Student: Our target is a DUF1934 domain-containing protein from Fusobacteriota, and the binder is a nanobody. The site looks chemically awkward: its strands set greasy and aromatic side chains right beside acids and bases, so a binder must bury oily surface without stranding charge. Here are the starting sequences, each numbered sequentially along its chain.
Target: MKLRVKTTDSFGENYDKTFEATKEESNVGIKYTYSDEHAKVRIFILKDKIQIIRDGDIRSNKLLKENQKTSFAYKASYMSRNFEIFTKSLTIVDKKISAVYSIFEEDEILNELTLDIIEL
Starting nanobody: QVQLVETGGGSVQAGDSLTLSCAASERISNFNLLGWYRQVPGKEREPVAALDVRGGSTNYADSVEGRFTISRDNAKNTMYLRMSSLKPEDTAVYYCAADRPFSAKGDYLYWGQGTQVTVSS

Here is the predicted structure of the unmutated complex.
């Protein structure tokens, strides 16, 4: 199936790519699996939260839950860090997910992002 | 687009020292990880040294610990790998790498083109 992933950030960067993805549905939610040029990506869509796992030279795990501070785990060769995410809005509707969130560390905002995940 | 350019590679003798440079197209403080990797033909690329930009810590592969030093000059947007007591097994193409895990483009490493280091007996 086709999955469109769109992101923007507060530095003016944009990303808009469509992937051939595998979709798995269960009682607990939806899992999308695809690969981009840098990583294998797994996106878990749950009732009130999203988990995005990237597995490549950088391994990352982002958890998004509306109006909550959640974790962003980051791992690279010889380095592991935990950042924080605050999700300002999260909309999960049939075939479309939209989020607006900030990444920060020790109260410093490092970036603000929009995310749209669209099942085509 | 982040661009990284390595310089300073070359041919040297065992026991010699060599310093590699990696010039970045933007501020070093914009990155989370700075690193040096190396690749011998027919083998996978391996990590050599890493610098945690925000935390300030450094880490090294066991094979280079005590001989190699990663460093940076923020004013020049450049990172370095100082290599001393070079051995023939240090012969490889050396790559600098950096990440921007906060980018809209995702969490991945930007790579330089590589520079050859050859260490003769």

Tutor: One caution first: every structure and every verdict on binding here is computed, and none comes from an experiment. On the target, F72, Y74, M79 and F83 are among the oily residues, E13, D57 and E105 among the acids, and K62 and R81 among the bases. Each variant is compared with the baseline, the best design so far.

Student: The first variant combines N32D in CDR1 with A104S in CDR3. One edit adds a negative charge, the other a small polar group. What happens?

Tutor: It ranks worse in the prediction, so the starting design stays the baseline. N32 makes only slight contact with the target, while D32 gains a salt bridge with the target's R81. A104 packs against T7, T8, D9 and E13; S104 adds an H-bond to D9 but keeps packing only there. Perhaps the lost packing outweighs the new polar contacts, though the paired edits can't be separated.

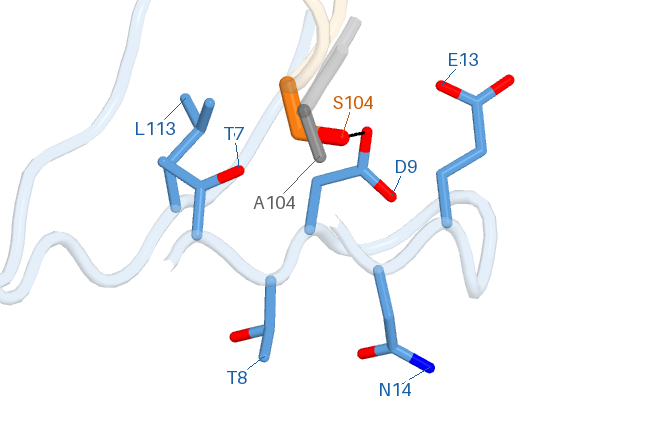
Close-up of A104S, with the old side chain in gray, the new one in orange and target residues including T7, T8, D9 and E13 in blue. Only one of the repeated predictions is pictured each time, with dashes for its possible hydrogen bonds; the text goes by what most predictions agree on, which may be fewer bonds.

Student: Next come D99S and S103R, both in CDR3. One removes a negative charge and the other adds a positive one.

Tutor: This variant comes out ahead in the prediction and becomes the baseline. S99 keeps D99's H-bond to the target's Y74 but loses the packing there. S103 has an H-bond to E13; R103 replaces it with a salt bridge and also packs on F11 and E13. A positive side chain plausibly suits that acid, but the gain belongs to the pair, not provably to either edit.

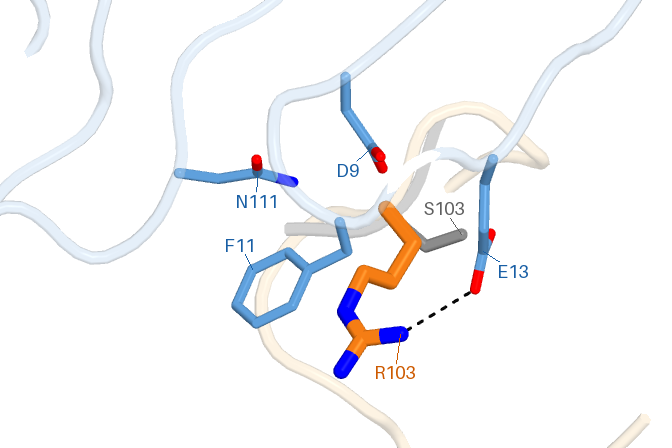
Close-up of S103R beside the target's F11 and E13.

Student: Then R103K tests that position alone. If positive charge is all that matters, should K do as well?

Tutor: It is disfavored by the calculation, so R103 stays. K103 keeps the salt bridge with the target's E13 and still packs on it, but no longer packs on F11. The likely reason is that R's larger end group covers the neighboring aromatic as well as pairing with the acid. Charge alone doesn't seem to be enough here.

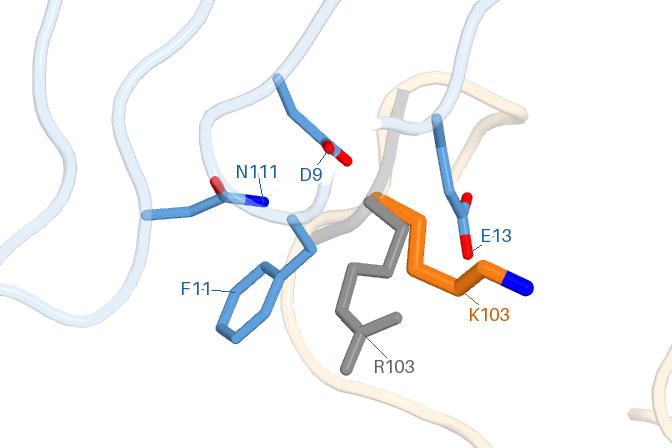
Close-up of R103K beside the target's F11 and E13.

Student: Now L33Y in CDR1 is paired with Y108I in CDR3, so an aromatic arrives at one position and leaves the other.

Tutor: The pair is predicted to boost binding, and both edits are carried forward. L33 packs on the target's A76 and M79. Y33 holds both, adds packing on S77 and makes an H-bond to S77's backbone. At 108, Y and I alike pack on H38. An aromatic side chain with a polar hydroxyl may suit this mixed patch, but no variant tests L33Y by itself, so credit stays shared.

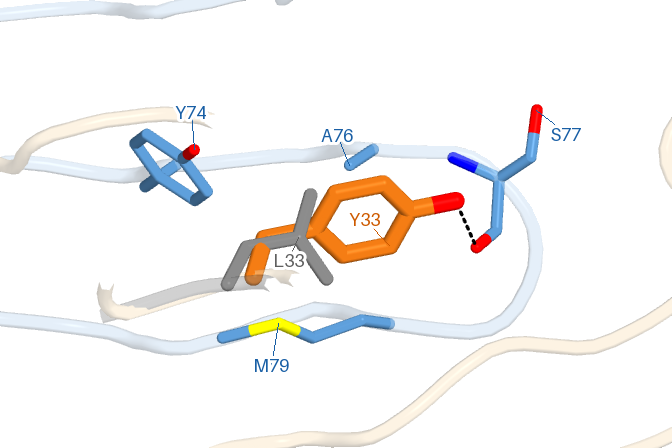
Close-up of L33Y beside the target's A76, S77 and M79.

Student: With that baseline, N32I in CDR1 comes together with D107N in CDR3. That swaps a polar side chain for an oily one and takes away a negative charge.

Tutor: The calculation sees practically no difference, and the baseline is kept. N32 has an H-bond to the target's Y74 and packs on it; I32 gives up the H-bond but packs on both Y74 and F83. D107 loses its salt bridge with K62 and its packing on Y74 when it becomes N, while its H-bond to S60 remains. A gain at one position may cancel a loss at the other, but the pair can't show that.

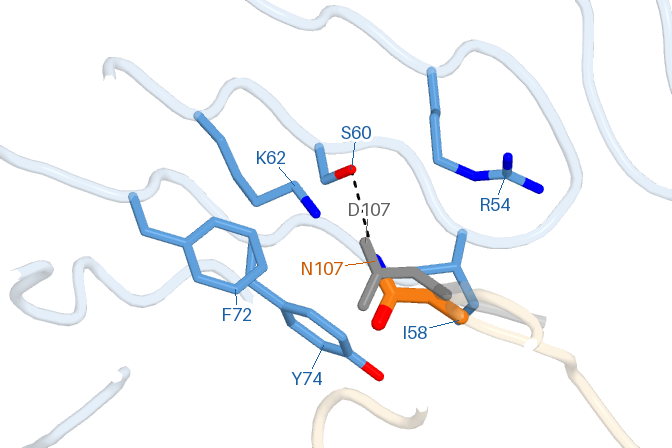
Close-up of D107N beside target residues including I58, S60, K62 and Y74.

Student: L109I, in CDR3, only changes the shape of an oily side chain. Can that matter?

Tutor: It is expected to hurt, so L109 stays. Both side chains pack on the target's D57 and I58. The one recorded loss is elsewhere: the binder's W111 no longer has its H-bond to D57. Whether that accounts for the result is unclear, since the contacts at 109 itself look unchanged.

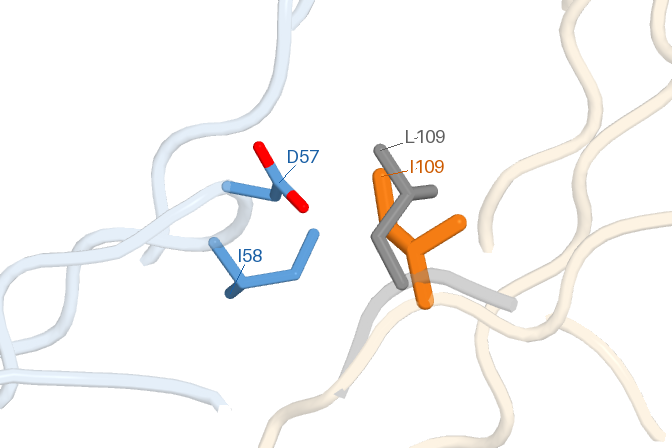
Close-up of L109I beside the target's D57 and I58.

Student: N32L returns to CDR1, this time as a single edit.

Tutor: It ranks better, and L32 joins the baseline. N32's H-bond to the target's Y74 disappears, but L32 packs on Y74, M79 and F83. This happens even though D107 loses its salt bridge with K62 and its packing on Y74. The probable reason is that an oily side chain suits these largely nonpolar neighbors better than a polar one.

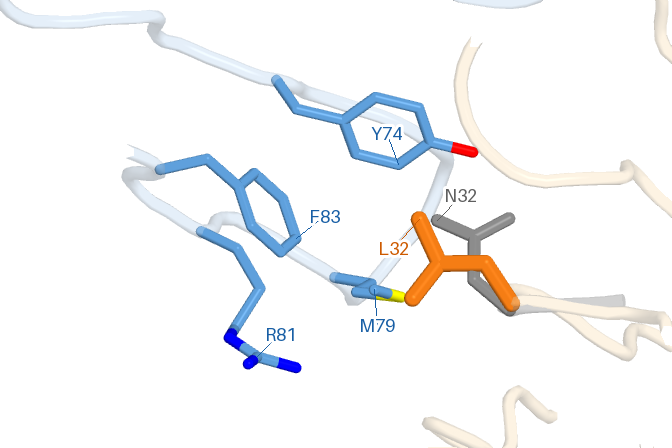
Close-up of N32L beside the target's Y74, M79 and F83.

Student: R103S restores the starting residue at 103, but in the improved background.

Tutor: The variant falls behind in the prediction, and R103 is retained. S103 still forms an H-bond to the target's E13, but the salt bridge is gone, along with the packing on F11 and E13. That agrees with the K result: position 103 seems to need both positive charge and reach. As this is a single edit, it also supports S103R as a useful part of the earlier pair.

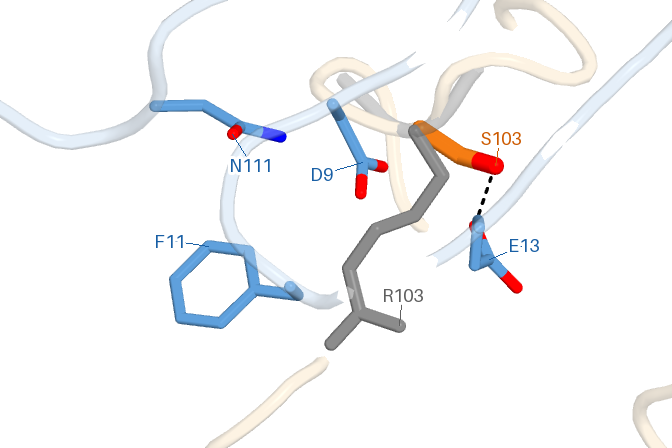
Close-up of R103S beside the target's F11 and E13.

Student: I108N and L109K put two hydrophilic side chains side by side in CDR3. With an acid like D57 nearby, could K109 find a partner?

Tutor: The pair is predicted to diminish binding by a large margin, so neither edit is kept. K109 packs on the target's I58 but loses L109's packing on D57, and no salt bridge appears. N108 still packs on H38 and gains an H-bond to the target's R54. Meanwhile, Y33 loses its H-bond to S77's backbone. Losing oily contact is a plausible cause, though the two edits can't be ranked against each other.

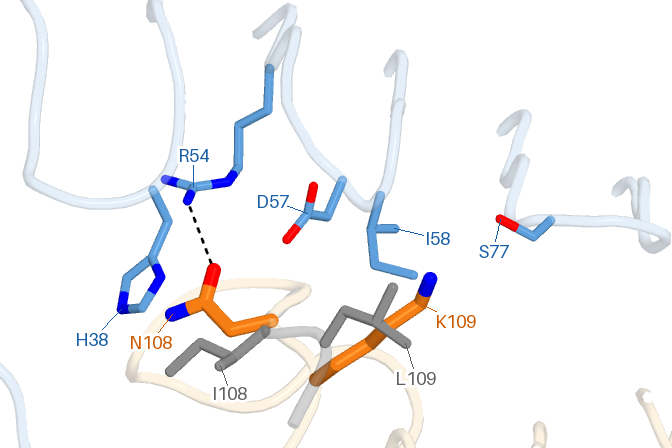
Close-up of L109K and I108N beside the target's H38, R54, D57 and I58.

Student: What about two larger polar side chains replacing alanines, A50Q in CDR2 and A104R in CDR3?

Tutor: This one comes out far behind, leaving the baseline as it was. A50 packs on the target's Y78, which Q50 hardly meets. R104 packs on T7 and Y15 but gives up T8, D9 and E13, as well as the backbone H-bond to D9. Y33 also loses its H-bond to S77's backbone. Both positions may be too tight for bulk, but the variant doesn't say which edit costs more.

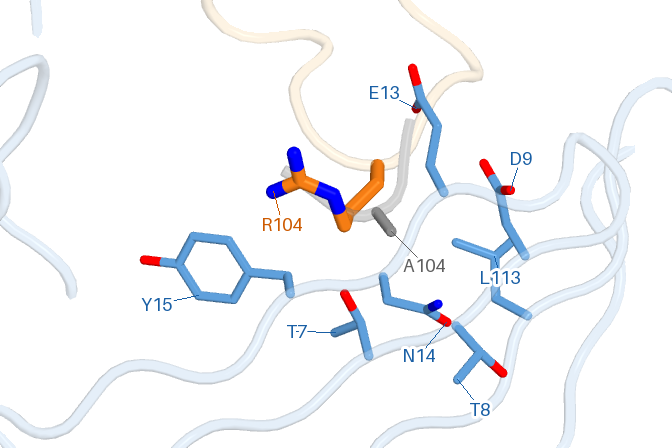
Close-up of A104R beside target residues including T7, T8, D9, E13 and Y15.

Student: P101G, in CDR3, removes a side chain and probably adds flexibility. Does the loop suffer?

Tutor: The prediction comes out level, so P101 simply stays. P101 makes only slight contact with the target's N111, and G101 only slight contact with F72 and Y74. Nearby, F102 gives up packing on F72 and Y74 but gains it on F11. With so little contact at 101 itself, a small effect is reasonable.

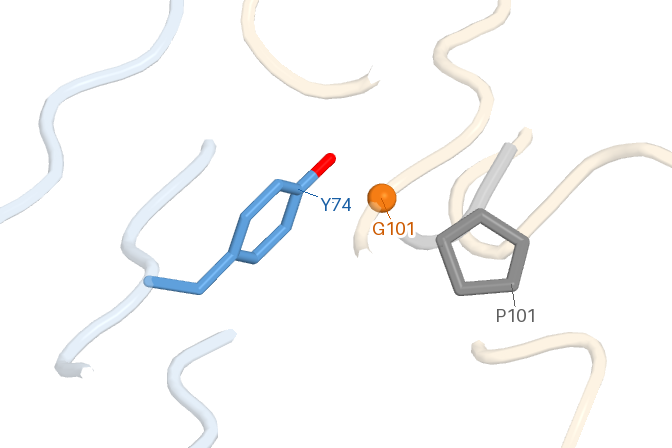
Close-up of P101G beside the target's Y74.

Student: I108F and L109R bring in an aromatic and a positive charge. Might R109 manage what K109 didn't?

Tutor: It does form a salt bridge with the target's D57, yet the variant is strongly disfavored by the calculation and is dropped. R109 also makes H-bonds to S77 and to D57's backbone, and keeps packing on D57 and I58. F108 still packs on H38. Against that, Y33 loses its H-bond to S77's backbone and Y37 its packing on S77. These losses may contribute, but the contacts don't fully explain so large a drop.

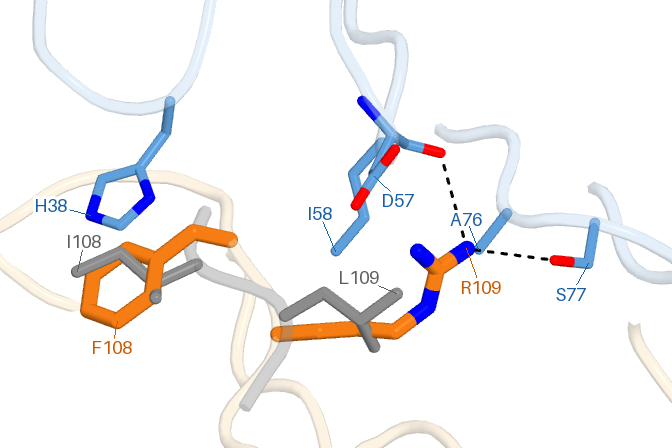
Close-up of L109R and I108F beside the target's H38, D57, I58 and S77.

Student: Next, S99I and L109Y, again both in CDR3. Could an aromatic with a hydroxyl work at 109, as it seems to at 33?

Tutor: Not by this prediction: the variant ranks worse, and the baseline holds. Y109 packs on the target's D57 and I58 as L109 does, and adds H-bonds to S77 and its backbone. I99 packs on I58, just as S99 does. Elsewhere, Y37 loses packing on S77, K105 loses packing on Y15, and W111 loses its H-bond to D57. Those losses could matter, but neither edit can be singled out.

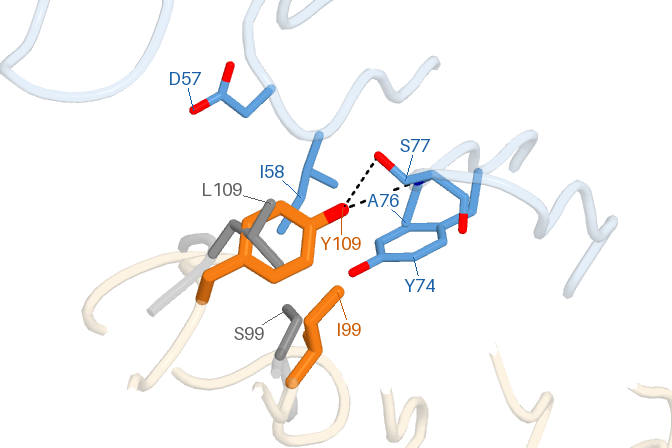
Close-up of L109Y and S99I beside target residues including D57, I58 and S77.

Student: Y33S in CDR1 is joined by D107N in CDR3, which we met earlier in another pair.

Tutor: Here the pair is expected to hurt badly, so both edits are discarded. Y33 packs on the target's A76 and M79 and has an H-bond to S77's backbone; S33 keeps only slight contact with Y74 and M79. N107 swaps D107's contacts with I58 and S60 for packing and an H-bond with the target's R54. Because D107N came out level alongside N32I, losing the large aromatic at 33 is the likelier problem, but that isn't isolated.

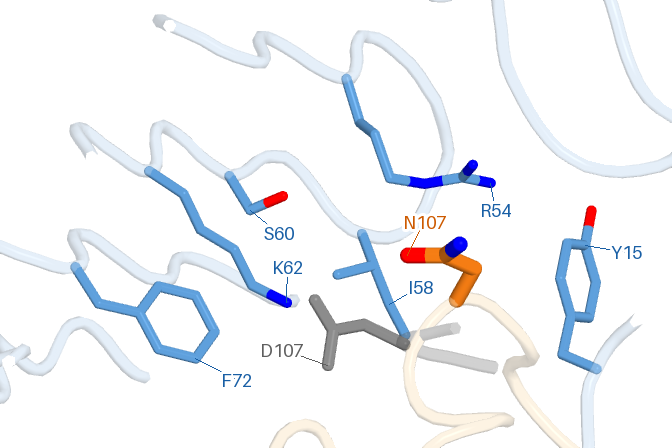
Close-up of D107N beside target residues including R54, I58 and S60.

Student: Then A104G and I108L, both in CDR3: one trims a side chain, the other reshapes one.

Tutor: The variant ranks worse, and A104 and I108 remain. G104 gains a backbone H-bond to the target's T7 but loses the one to D9, plus all of A104's packing on T7, T8, D9 and E13. L108 packs on H38 just as I108 does. The missing methyl group at 104 is the more visible loss, though the edits came together.

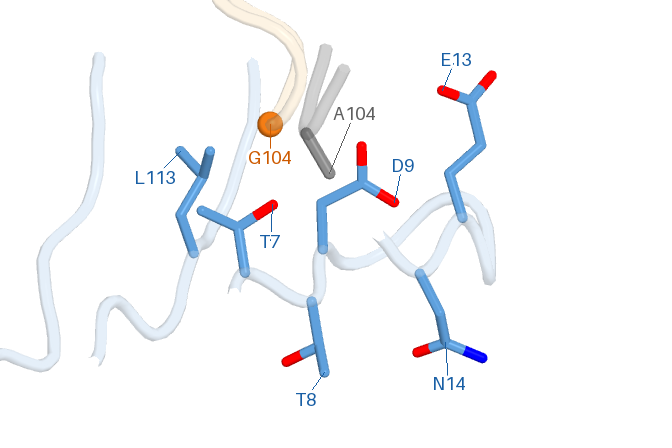
Close-up of A104G beside target residues including T7, T8, D9 and E13.

Student: So which design is the overall best, and how far has it moved from the start?

Tutor: It is the baseline that emerged from N32L, predicted to be far better than the start. It carries five edits: N32L, L33Y, D99S, S103R and Y108I.
Final nanobody: QVQLVETGGGSVQAGDSLTLSCAASERISNFLYLGWYRQVPGKEREPVAALDVRGGSTNYADSVEGRFTISRDNAKNTMYLRMSSLKPEDTAVYYCAASRPFRAKGDILYWGQGTQVTVSS

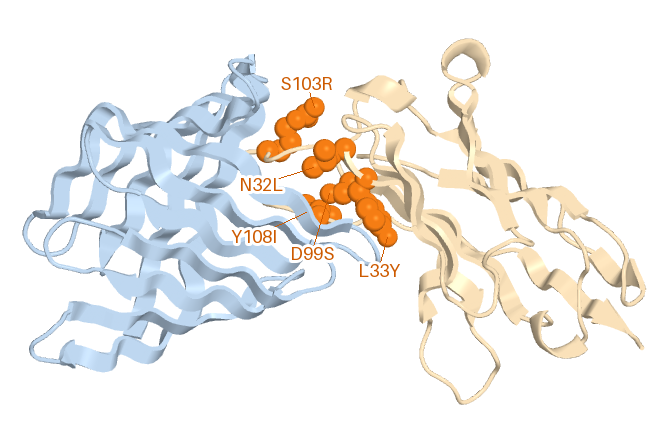
The whole final complex, with the target in pale blue, the binder in pale orange and the side chains that differ from the start as orange spheres.

Student: What does this target want from a binder, then?

Tutor: The predictions favor matching each patch with its own chemistry. At 32, facing the target's Y74, M79 and F83, they favor an oily side chain; L beats N as a single edit. At 33, Y spans A76, M79 and S77, and replacing it with S is costly in a pair. At 103, R is the clearest lesson: it pairs with E13 and covers F11, while K and S each fall short alone.

Student: And where should a designer hold back?

Tutor: At 104, keep the small A: S, G and R all sit in losing variants, though always with a partner edit. At 109, keep L beside D57 and I58. Even I ranks worse alone, and the variants with K, R or Y lose too, so a new salt bridge or H-bond there is no guarantee. A50 probably should stay small against Y78, on the evidence of one pair. Position 101 tolerates G, while 99, 107 and 108 remain unresolved because their edits were never tested alone. Above all, avoid trading well-packed oily contact for polar contacts just because the new ones look attractive.